Designing a minibinder against a clostridial amidohydrolase family protein

The target is a nicotinamide-nucleotide amidohydrolase family protein from a Clostridium species, or possibly one domain of it. The site combines a strand running from Ile119 to Glu124, the strand residue Tyr111, and helical residues including Lys68, Phe69, His74, Gln75, Glu78 and Lys149, none of which...

Target sequence: MEKINKICNILIKKNLSIAAAESLTGGMISSEIVSIPGVSSIFKEGIVAYSKDAKINRLNIPRDVIEKFSDVSHQVAELMANNVAKISGARIGISTTGNAGPAGDPVGLVYIGISIDGISYIKELNLNGSRQEIRQETVNILFDTLYKKIKEI

Starting binder, 63 residues: MEPPLERKELEFWRRNAKEALDYARSQYEEAGYTVERIRYKQGAVNDDGDSLFRVYLTVRRRQ

In silico complex, binder last:
């Protein structure tokens, strides 16, 4: 059974609503979630915030935070996760931001965020591979991390 | 009224515990928090000689 099936079944069973704020993954995470039947009861919103302005205007991330820490930072990943949960009314927010390449300094630097009832879990990743491999590995690691965290609830 | 305590968990690769704790603490202090409590676990070492750290923080926004 794929990990996403297990995640969504736990979310439905425990009534854990979730929202996603995606940058480098471009909707891949939201797409995996909606592939599972019955998720309309728990999946509140997926936002692809691919630009600095989208992060500011749609996710209420302060411009000065982006300027001080960069879009690719634990601070922005944390705010993306917390704020998408708050905006959507979800108990869980998840986020991805990073450099999938070929541009970016450094390529493969990625942050994933998980917010559960206001508690933040942020991972810094240093990934290798092509642009698509980095994006896909980000998705895999986010779901692995989420699965571990929601089992503890 | 006193700002609430907030819990944070970071996971990343660093050379040693001092660097890991300094990094984690700086991320919140530079964002306007006081770090009230910090602890860590150290895990595997990668081919570059960095260790995986999981750092747990309890922080409070400065007034």
């Amino acid at each position: 059974m794929e990990k996403i099936n297990k995640i969504c079944n736990i979310l439905i069973k425990k009534n854990l609503s979730i929202a996603a704020a995606e940058s480098l993954t471009g909707g891949m995470i939201s797409s995996e979630i909606v592939s599972i039947p019955g998720v309309s009861s728990i999946f509140k919103e997926g936002i692809v915030a691919y630009s600095k302005d989208a992060k500011i205007n749609r996710l209420n991330i302060p411009r000065d935070v982006i300027e001080k820490f960069s879009d690719v930072s634990h601070q922005v990943a944390e705010l993306m996760a917390n704020n998408v949960a708050k905006i959507s009314g979800a108990r869980i927010g998840i986020s991805t931001t990073g450099n999938a390449g070929p541009a970016g300094d450094p390529v493969g630097l990625v942050y994933i965020g998980i917010s559960i009832d206001g508690i933040s879990y942020i991972k810094e990743l240093n990934l290798n591979g092509s642009r698509q491999e980095i994006r896909q590995e980000t998705v895999n690691i986010l779901f692995d991390t989420l699965y571990k965290k929601i089992k503890e609830i | 009224m006193e700002p609430p305590l907030e819990r944070k968990e970071l996971e990343f690769w660093r050379r040693n515990a001092k660097e890991a704790l300094d990094y984690a603490r700086s991320q919140y202090e530079e964002a306007g928090y006081t770090v009230e409590r910090i602890r860590y676990k150290q895990g595997a070492v990668n081919d570059d000689g960095d260790s995986l750290f999981r750092v747990y923080l309890t922080v409070r926004r400065r007034q």

The binder lays its first strand alongside the target's, pairing backbone to backbone, and rests its helix against the target's helical residues. Every structure here is a prediction, and every statement about binding is computed from those structures rather than measured. Edits are always to the binder, and each variant is built from the running best and compared with it.

The first variant changes phenylalanine 12 to arginine, at a first-strand position that packs against target Glu124. The predicted loss is large, and no reliable bound arrangement emerges. Although arginine could in principle pair with glutamate, the result suggests that the ring supplies packing that a flexible, charged chain cannot replace.

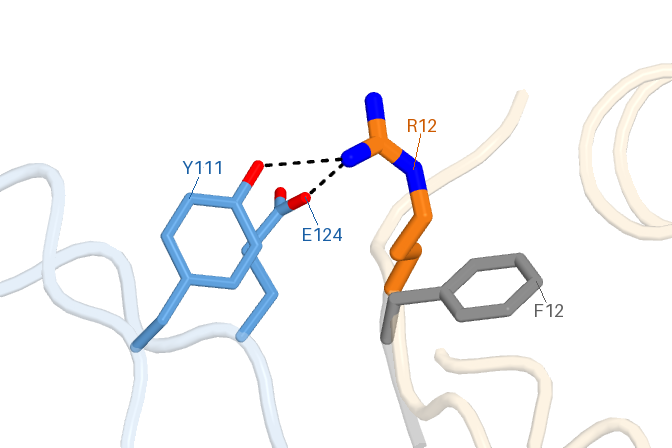
Phenylalanine 12 to arginine near Tyr111 and Glu124, with the old side chain gray, the new one orange and target residues blue. These views use one predicted model apiece and draw its polar contacts as dashes; some don't hold up in repeat predictions, and the text doesn't count them.

The next changes arginine 7 to glutamate and glutamate 9 to methionine. Arg7 packs on target Ile119 and bonds to the backbone of Ser120. Glu9 pairs with the backbone of target Ser120 and Ile122, lies against Tyr121 and forms a salt bridge with Lys149. The modelled interaction gets weaker. Both new residues keep their packing, but the backbone bond at position 7 and the salt bridge disappear, and either loss could matter. Binder Tyr23 also replaces Tyr28 against target His74.

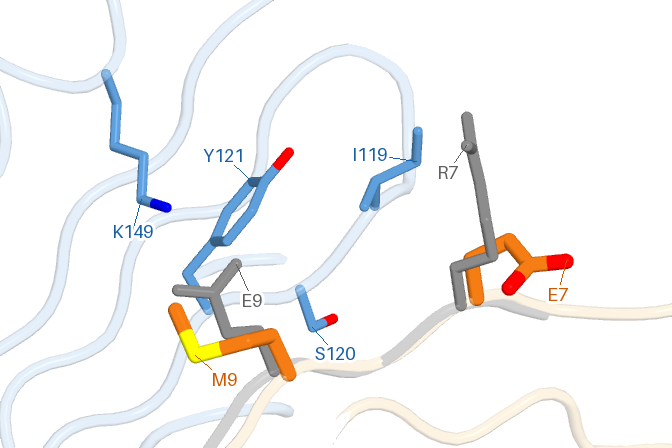
Arginine 7 to glutamate and glutamate 9 to methionine, with target Ile119, Ser120, Tyr121 and Lys149.

Another variant changes glutamate 30 to aspartate and glutamate 36 to valine. Helix residue Glu30 makes a backbone hydrogen bond with target Lys68 and packs on Phe69, while Glu36, on the second strand, has no lasting target contact. This is predicted to strengthen binding, and both edits are carried forward. Asp30 keeps the same partners and Val36 gains none. Binder Tyr23 again takes over from Tyr28 at target His74, but that also happened in the previous variant, so the contacts do not explain the gain. Valine's preference for strands may help the fold.

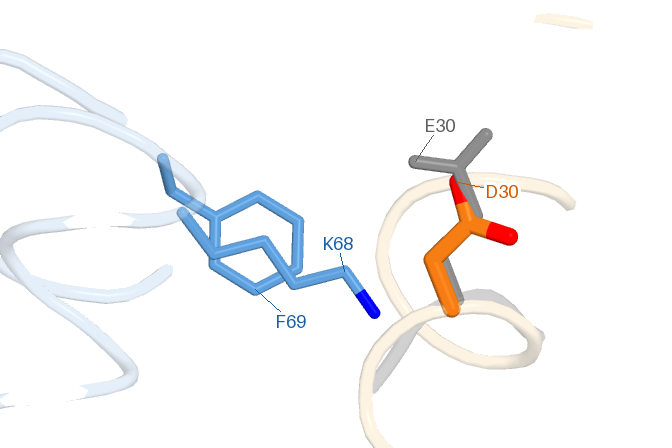
Glutamate 30 to aspartate, with target Lys68 and Phe69.

Tyrosine 23 to histidine alters the helix residue that now packs on and hydrogen bonds to target His74. Predicted binding weakens sharply. His23 only grazes target Glu124, although binder Gln27 picks up packing on His74. The smaller ring probably lacks the reach of tyrosine and its hydroxyl.

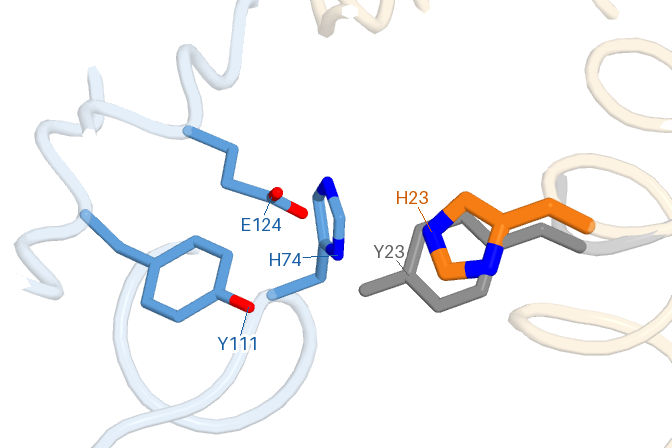
Tyrosine 23 to histidine, with target His74, Tyr111 and Glu124.

Three first-strand edits come together: lysine 8 to arginine, glutamate 9 to arginine and leucine 10 to lysine. Lys8 packs and forms a salt bridge with target Glu78, Glu9 pairs with the target strand and Lys149, and Leu10 packs on His74. The result is a large predicted loss, with no dependable model of the complex. Arg9 would put positive charge beside target Lys149, and Lys10 would bring charge into a packing position. Either could be responsible, and the milder edit at position 8 cannot be judged separately.

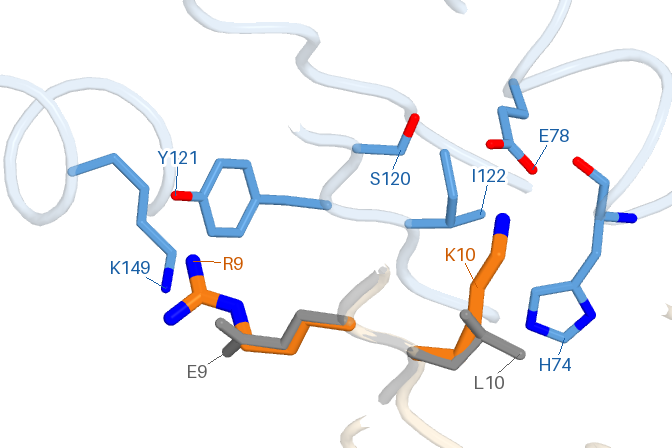
Glutamate 9 to arginine and leucine 10 to lysine, laid onto the earlier design's pose, with target His74, Glu78, Tyr121 and Lys149.

The next variant combines arginine 7 to methionine, glutamate 11 to aspartate and tyrosine 23 to tryptophan. Arg7 sits on target Ile119 and Tyr23 on His74. Glu11 pairs with the backbone of target Ile122 and Glu124, and packs and forms a salt bridge with Lys123. The modelled interaction gets much weaker, and the binder's placement becomes uncertain. Aspartate is shorter and less suited to strands, while tryptophan adds bulk and lacks the hydroxyl, but no one edit can be blamed.

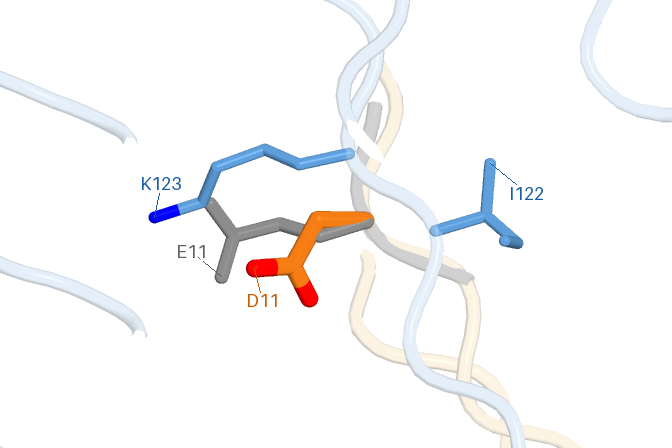
Glutamate 11 to aspartate, with target Ile122 and Lys123.

Tryptophan 13 to glutamate is paired with leucine 21 to glutamate. First-strand Trp13 brushes target Glu124 and Asn126, and helix residue Leu21 makes no steady contact. Predicted binding is essentially unchanged, and neither edit is kept. Glu13 still skims target Asn126, Glu21 stays clear, and binder Tyr23 gains a hydrogen bond to target Glu124. Both edited positions seem peripheral enough to accept a charge.

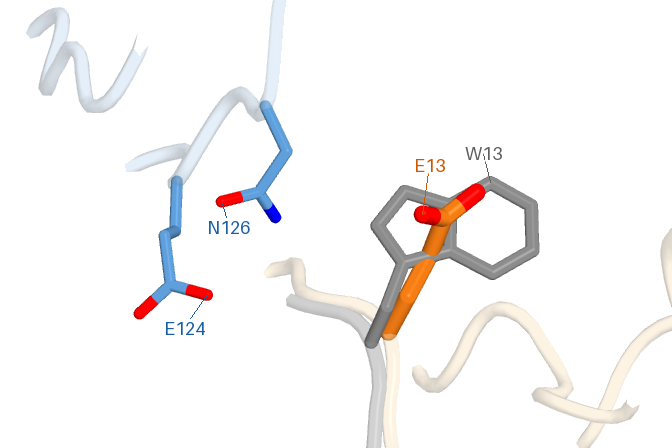
Tryptophan 13 to glutamate, with target Glu124 and Asn126.

Leucine 10 to methionine changes the strand residue lying against target His74. It gives a predicted gain and joins the running best. Met10 packs on the same histidine, while its surroundings rearrange. Binder Tyr23 leaves His74 and hydrogen bonds to target Glu124, binder Gln27 packs on His74, and Tyr28 hydrogen bonds to it. Binder Arg7 loses its backbone bond to target Ser120. The unbranched, flexible methionine may let strand and helix settle more comfortably around the histidine.

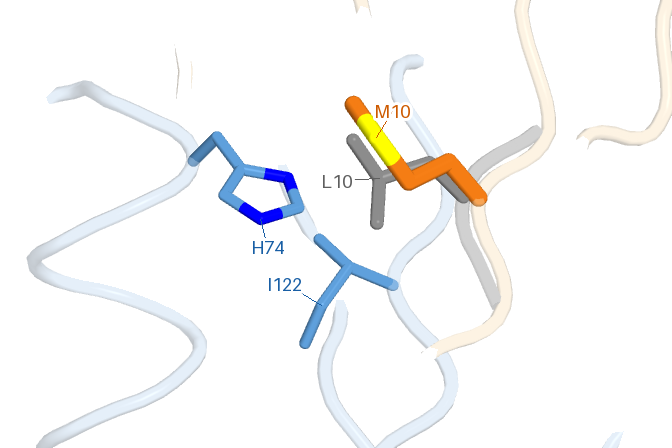
Leucine 10 to methionine, with target His74 and Ile122.

Next come glutamate 2 to leucine in a loop, tryptophan 13 to glutamate on the first strand, and threonine 58 to isoleucine on the third. None of these now touches the target consistently. The modelled interaction gets stronger, and all three are carried forward. The new residues make no steady target contacts either, so the cause is unclear. An effect on the binder's own fold is possible.

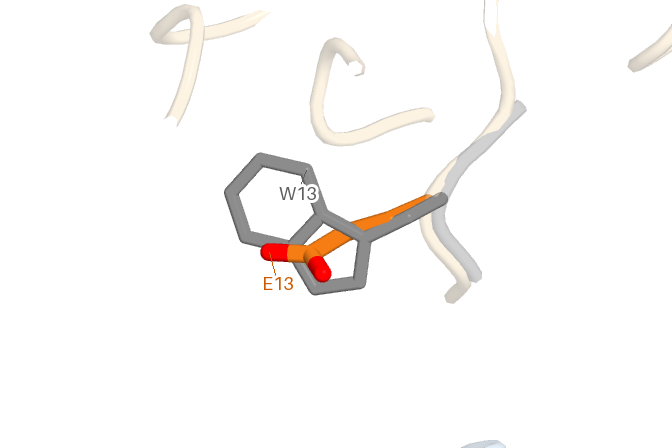
Tryptophan 13 to glutamate, with no target residue close enough to be drawn.

Another combination changes arginine 7 to lysine, phenylalanine 12 to valine and tyrosine 28 to tryptophan. Arg7 packs on target Ile119 and Phe12 on Glu124, while helix residue Tyr28 packs on and hydrogen bonds to both His74 and Glu78. This is predicted to weaken binding greatly, leaving no trustworthy docked structure. Losing the ring at position 12 was already costly on its own, and tryptophan cannot reproduce the hydroxyl of Tyr28, though the effects are not separated here.

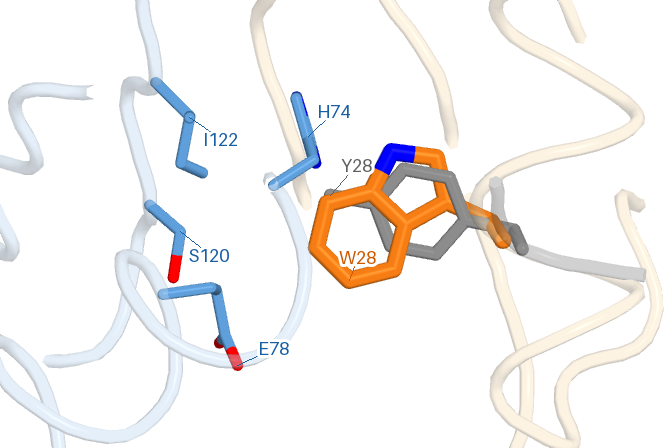
Tyrosine 28 to tryptophan, with target His74, Glu78, Ser120 and Ile122.

A further variant changes methionine 10 to leucine, aspartate 30 to glutamate and aspartate 50 to asparagine. Met10 touches target His74, Asp30 meets Lys68 and Phe69, and third-strand Asp50 has no regular partner on the target. A predicted loss follows. The edited positions keep their contacts, and binder Arg7 regains its backbone bond, but binder Tyr23 loses target Glu124 and binder Gln27 stops packing on His74. This partly undoes the arrangement that came with methionine, making position 10 a plausible contributor.

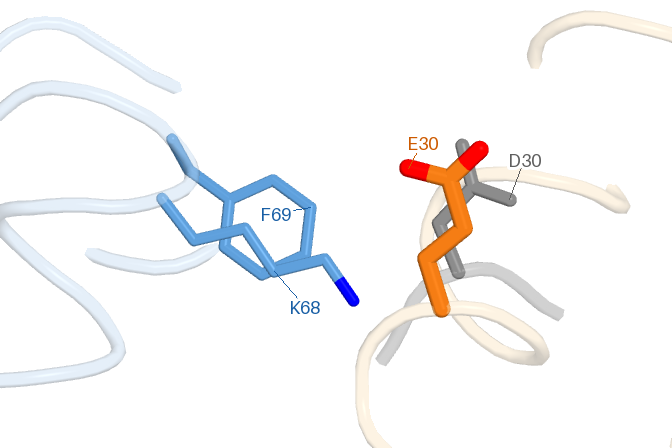
Aspartate 30 to glutamate, with target Lys68 and Phe69.

Alanine 31 to lysine replaces a small helix residue that packs on target Phe69. The modelled interaction becomes far weaker. Lys31 instead packs on target Gln75 and forms a salt bridge with Glu78. Meanwhile binder Lys8 stops packing on Glu78, and binder Gln27 and Asp30 lose their backbone bonds to target Gln75 and Lys68. The long side chain probably displaces the helix, a reminder that a new salt bridge can cost more than it brings.

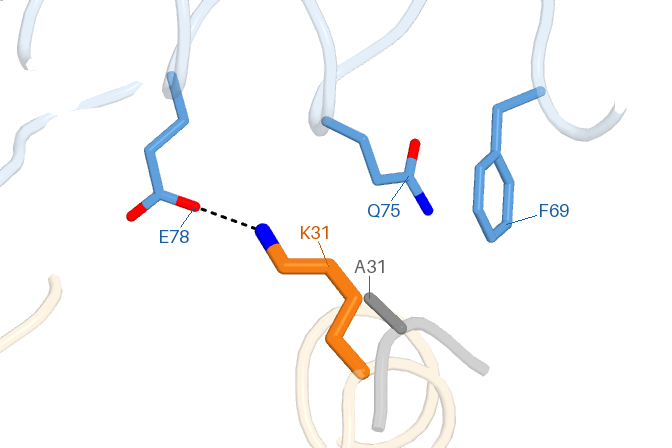
Alanine 31 to lysine, with target Phe69, Gln75 and Glu78.

Arginine 7 to serine and arginine 14 to serine alter both ends of the binding strand, where Arg7 packs on target Ile119 and Arg14 forms a salt bridge with Glu124. Binding is predicted to weaken greatly. Ser7 makes only glancing contact with target Ile119 and Ser120, and Ser14 holds on to nothing. Serine seems too short for either job, although the share of each edit is unknown.

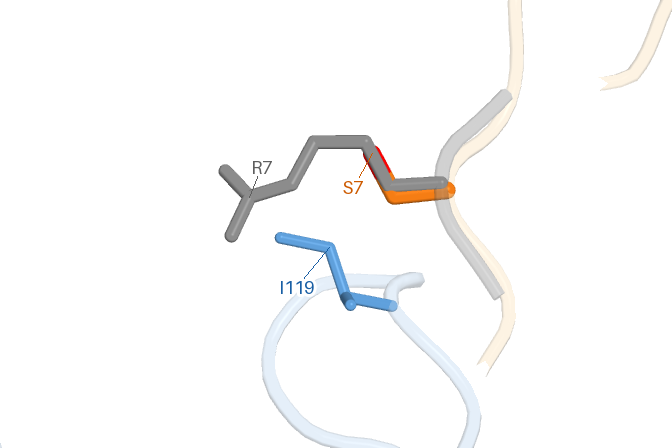
Arginine 7 to serine, with target Ile119.

Methionine 10 to leucine is then made alone, at the contact with target His74. Predicted binding weakens. Leu10 still packs on the histidine, and binder Arg7 recovers its backbone bond to target Ser120, which evidently does not compensate. This mirrors the earlier forward edit and points to side-chain fit. It also means that position 10 could account for the loss seen when positions 30 and 50 changed with it.

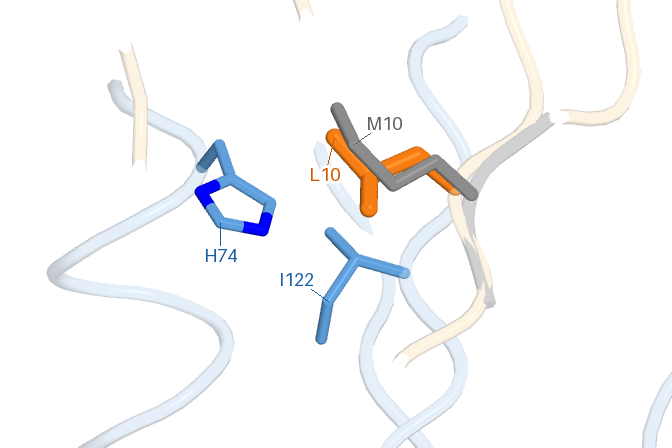
Methionine 10 to leucine, with target His74 and Ile122.

Methionine 10 to leucine is also combined with glutamate 11 to isoleucine. Met10 rests on target His74, and Glu11 supplies backbone pairing and the salt bridge to Lys123. The predicted loss is large. Leu10 keeps its contact, and Ile11 retains the backbone bonds and packing but cannot form the salt bridge. Since leucine alone costs less, the additional damage probably comes from removing the charge opposite target Lys123.

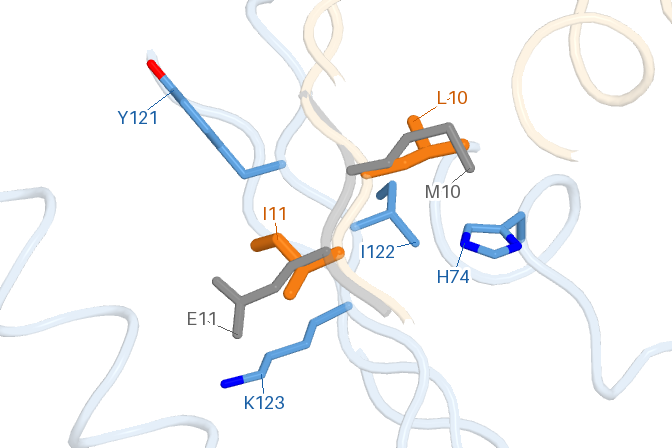
Glutamate 11 to isoleucine and methionine 10 to leucine, with target His74, Tyr121, Ile122 and Lys123.

Glutamate 9 to aspartate shortens the residue that pairs with the target strand, packs on Tyr121 and bridges to Lys149. The modelled interaction gets weaker. Asp9 keeps all of these contacts, and binder Arg54 adds packing on target Tyr121, so no missing contact explains the result. Poorer geometry or aspartate's lower strand preference may be the cause.

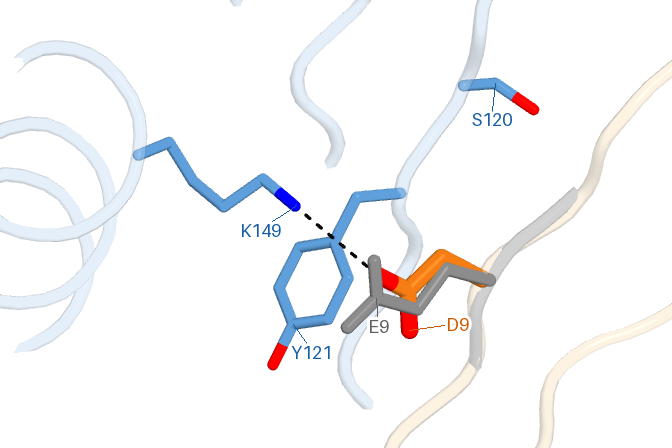
Glutamate 9 to aspartate, with target Ser120, Tyr121 and Lys149.

The next variant changes leucine 5 to valine, glutamate 13 to leucine and arginine 14 to alanine. Loop residue Leu5 and strand residue Glu13 have no persistent target contact, while Arg14 pairs with target Glu124. A large predicted loss results. Val5 stays clear, Leu13 grazes target Asn126, and Ala14 loses the salt bridge. Both variants lacking Arg14 fare much worse, which implicates that bridge, though neither isolates it.

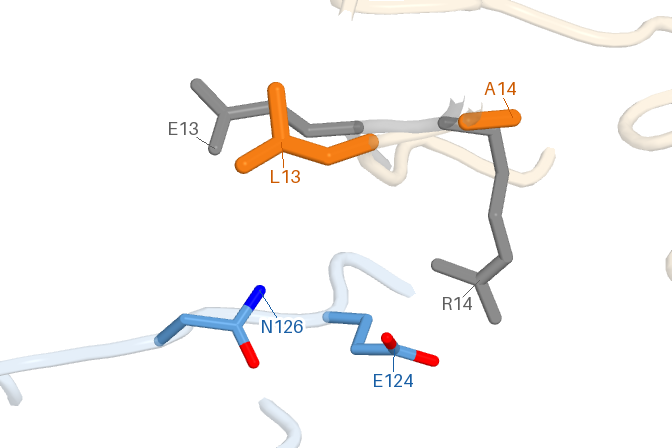
Arginine 14 to alanine and glutamate 13 to leucine, with target Glu124 and Asn126.

Tyrosine 23 to threonine replaces the helix residue that now hydrogen bonds to target Tyr111 and Glu124. This is predicted to weaken binding severely. Thr23 has no stable contact with the target. It has a hydroxyl, but like histidine it is probably too short to span the gap.

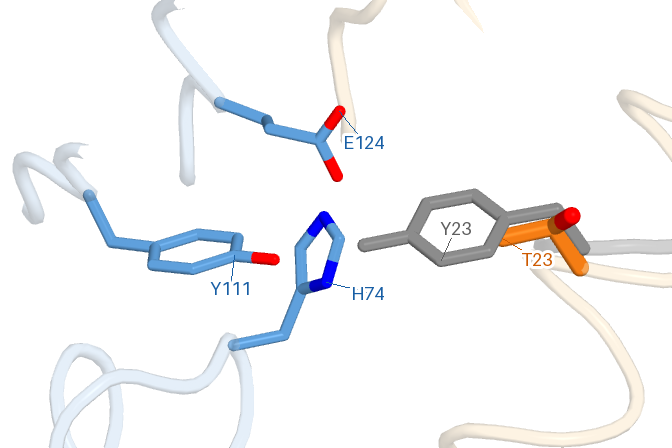
Tyrosine 23 to threonine, with target His74, Tyr111 and Glu124.

The overall best design carries glutamate 2 to leucine, leucine 10 to methionine, tryptophan 13 to glutamate, glutamate 30 to aspartate, glutamate 36 to valine and threonine 58 to isoleucine. It is predicted to bind much more strongly than the starting design, and its interface is modelled with confidence.

Final sequence: MLPPLERKEMEFERRNAKEALDYARSQYEDAGYTVVRIRYKQGAVNDDGDSLFRVYLIVRRRQ

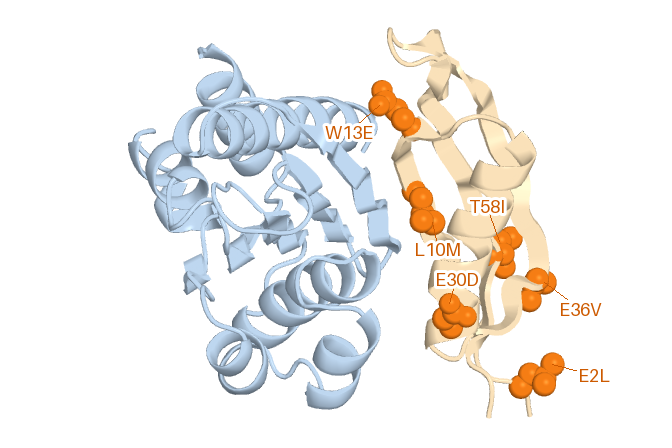
The whole final complex, with the target pale blue, the binder pale orange and side chains that differ from the start as orange spheres.

The predictions favor a binder strand that pairs with the target's backbone from Ser120 to Glu124 and matches the charges around it. That means glutamates at binder positions 9 and 11 facing target Lys149 and Lys123, and probably arginine at 14 facing Glu124. Methionine is preferred to leucine at 10 against target His74, and phenylalanine is favored at 12 against Glu124. Binder Arg7 on target Ile119 and binder Lys8 on target Glu78 are retained, though neither was tested alone.

On the binder helix, the predictions favor tyrosine at 23 to reach target Tyr111 and Glu124, and a small residue at 31 against Phe69. Binder Gln27, Tyr28 and Asp30 complete the contact with the target's helices, with less direct evidence for their side chains. The edits to avoid are those that shorten or neutralize the strand's glutamates, remove the ring at 12, shrink the residue at 23 or put a long side chain at 31.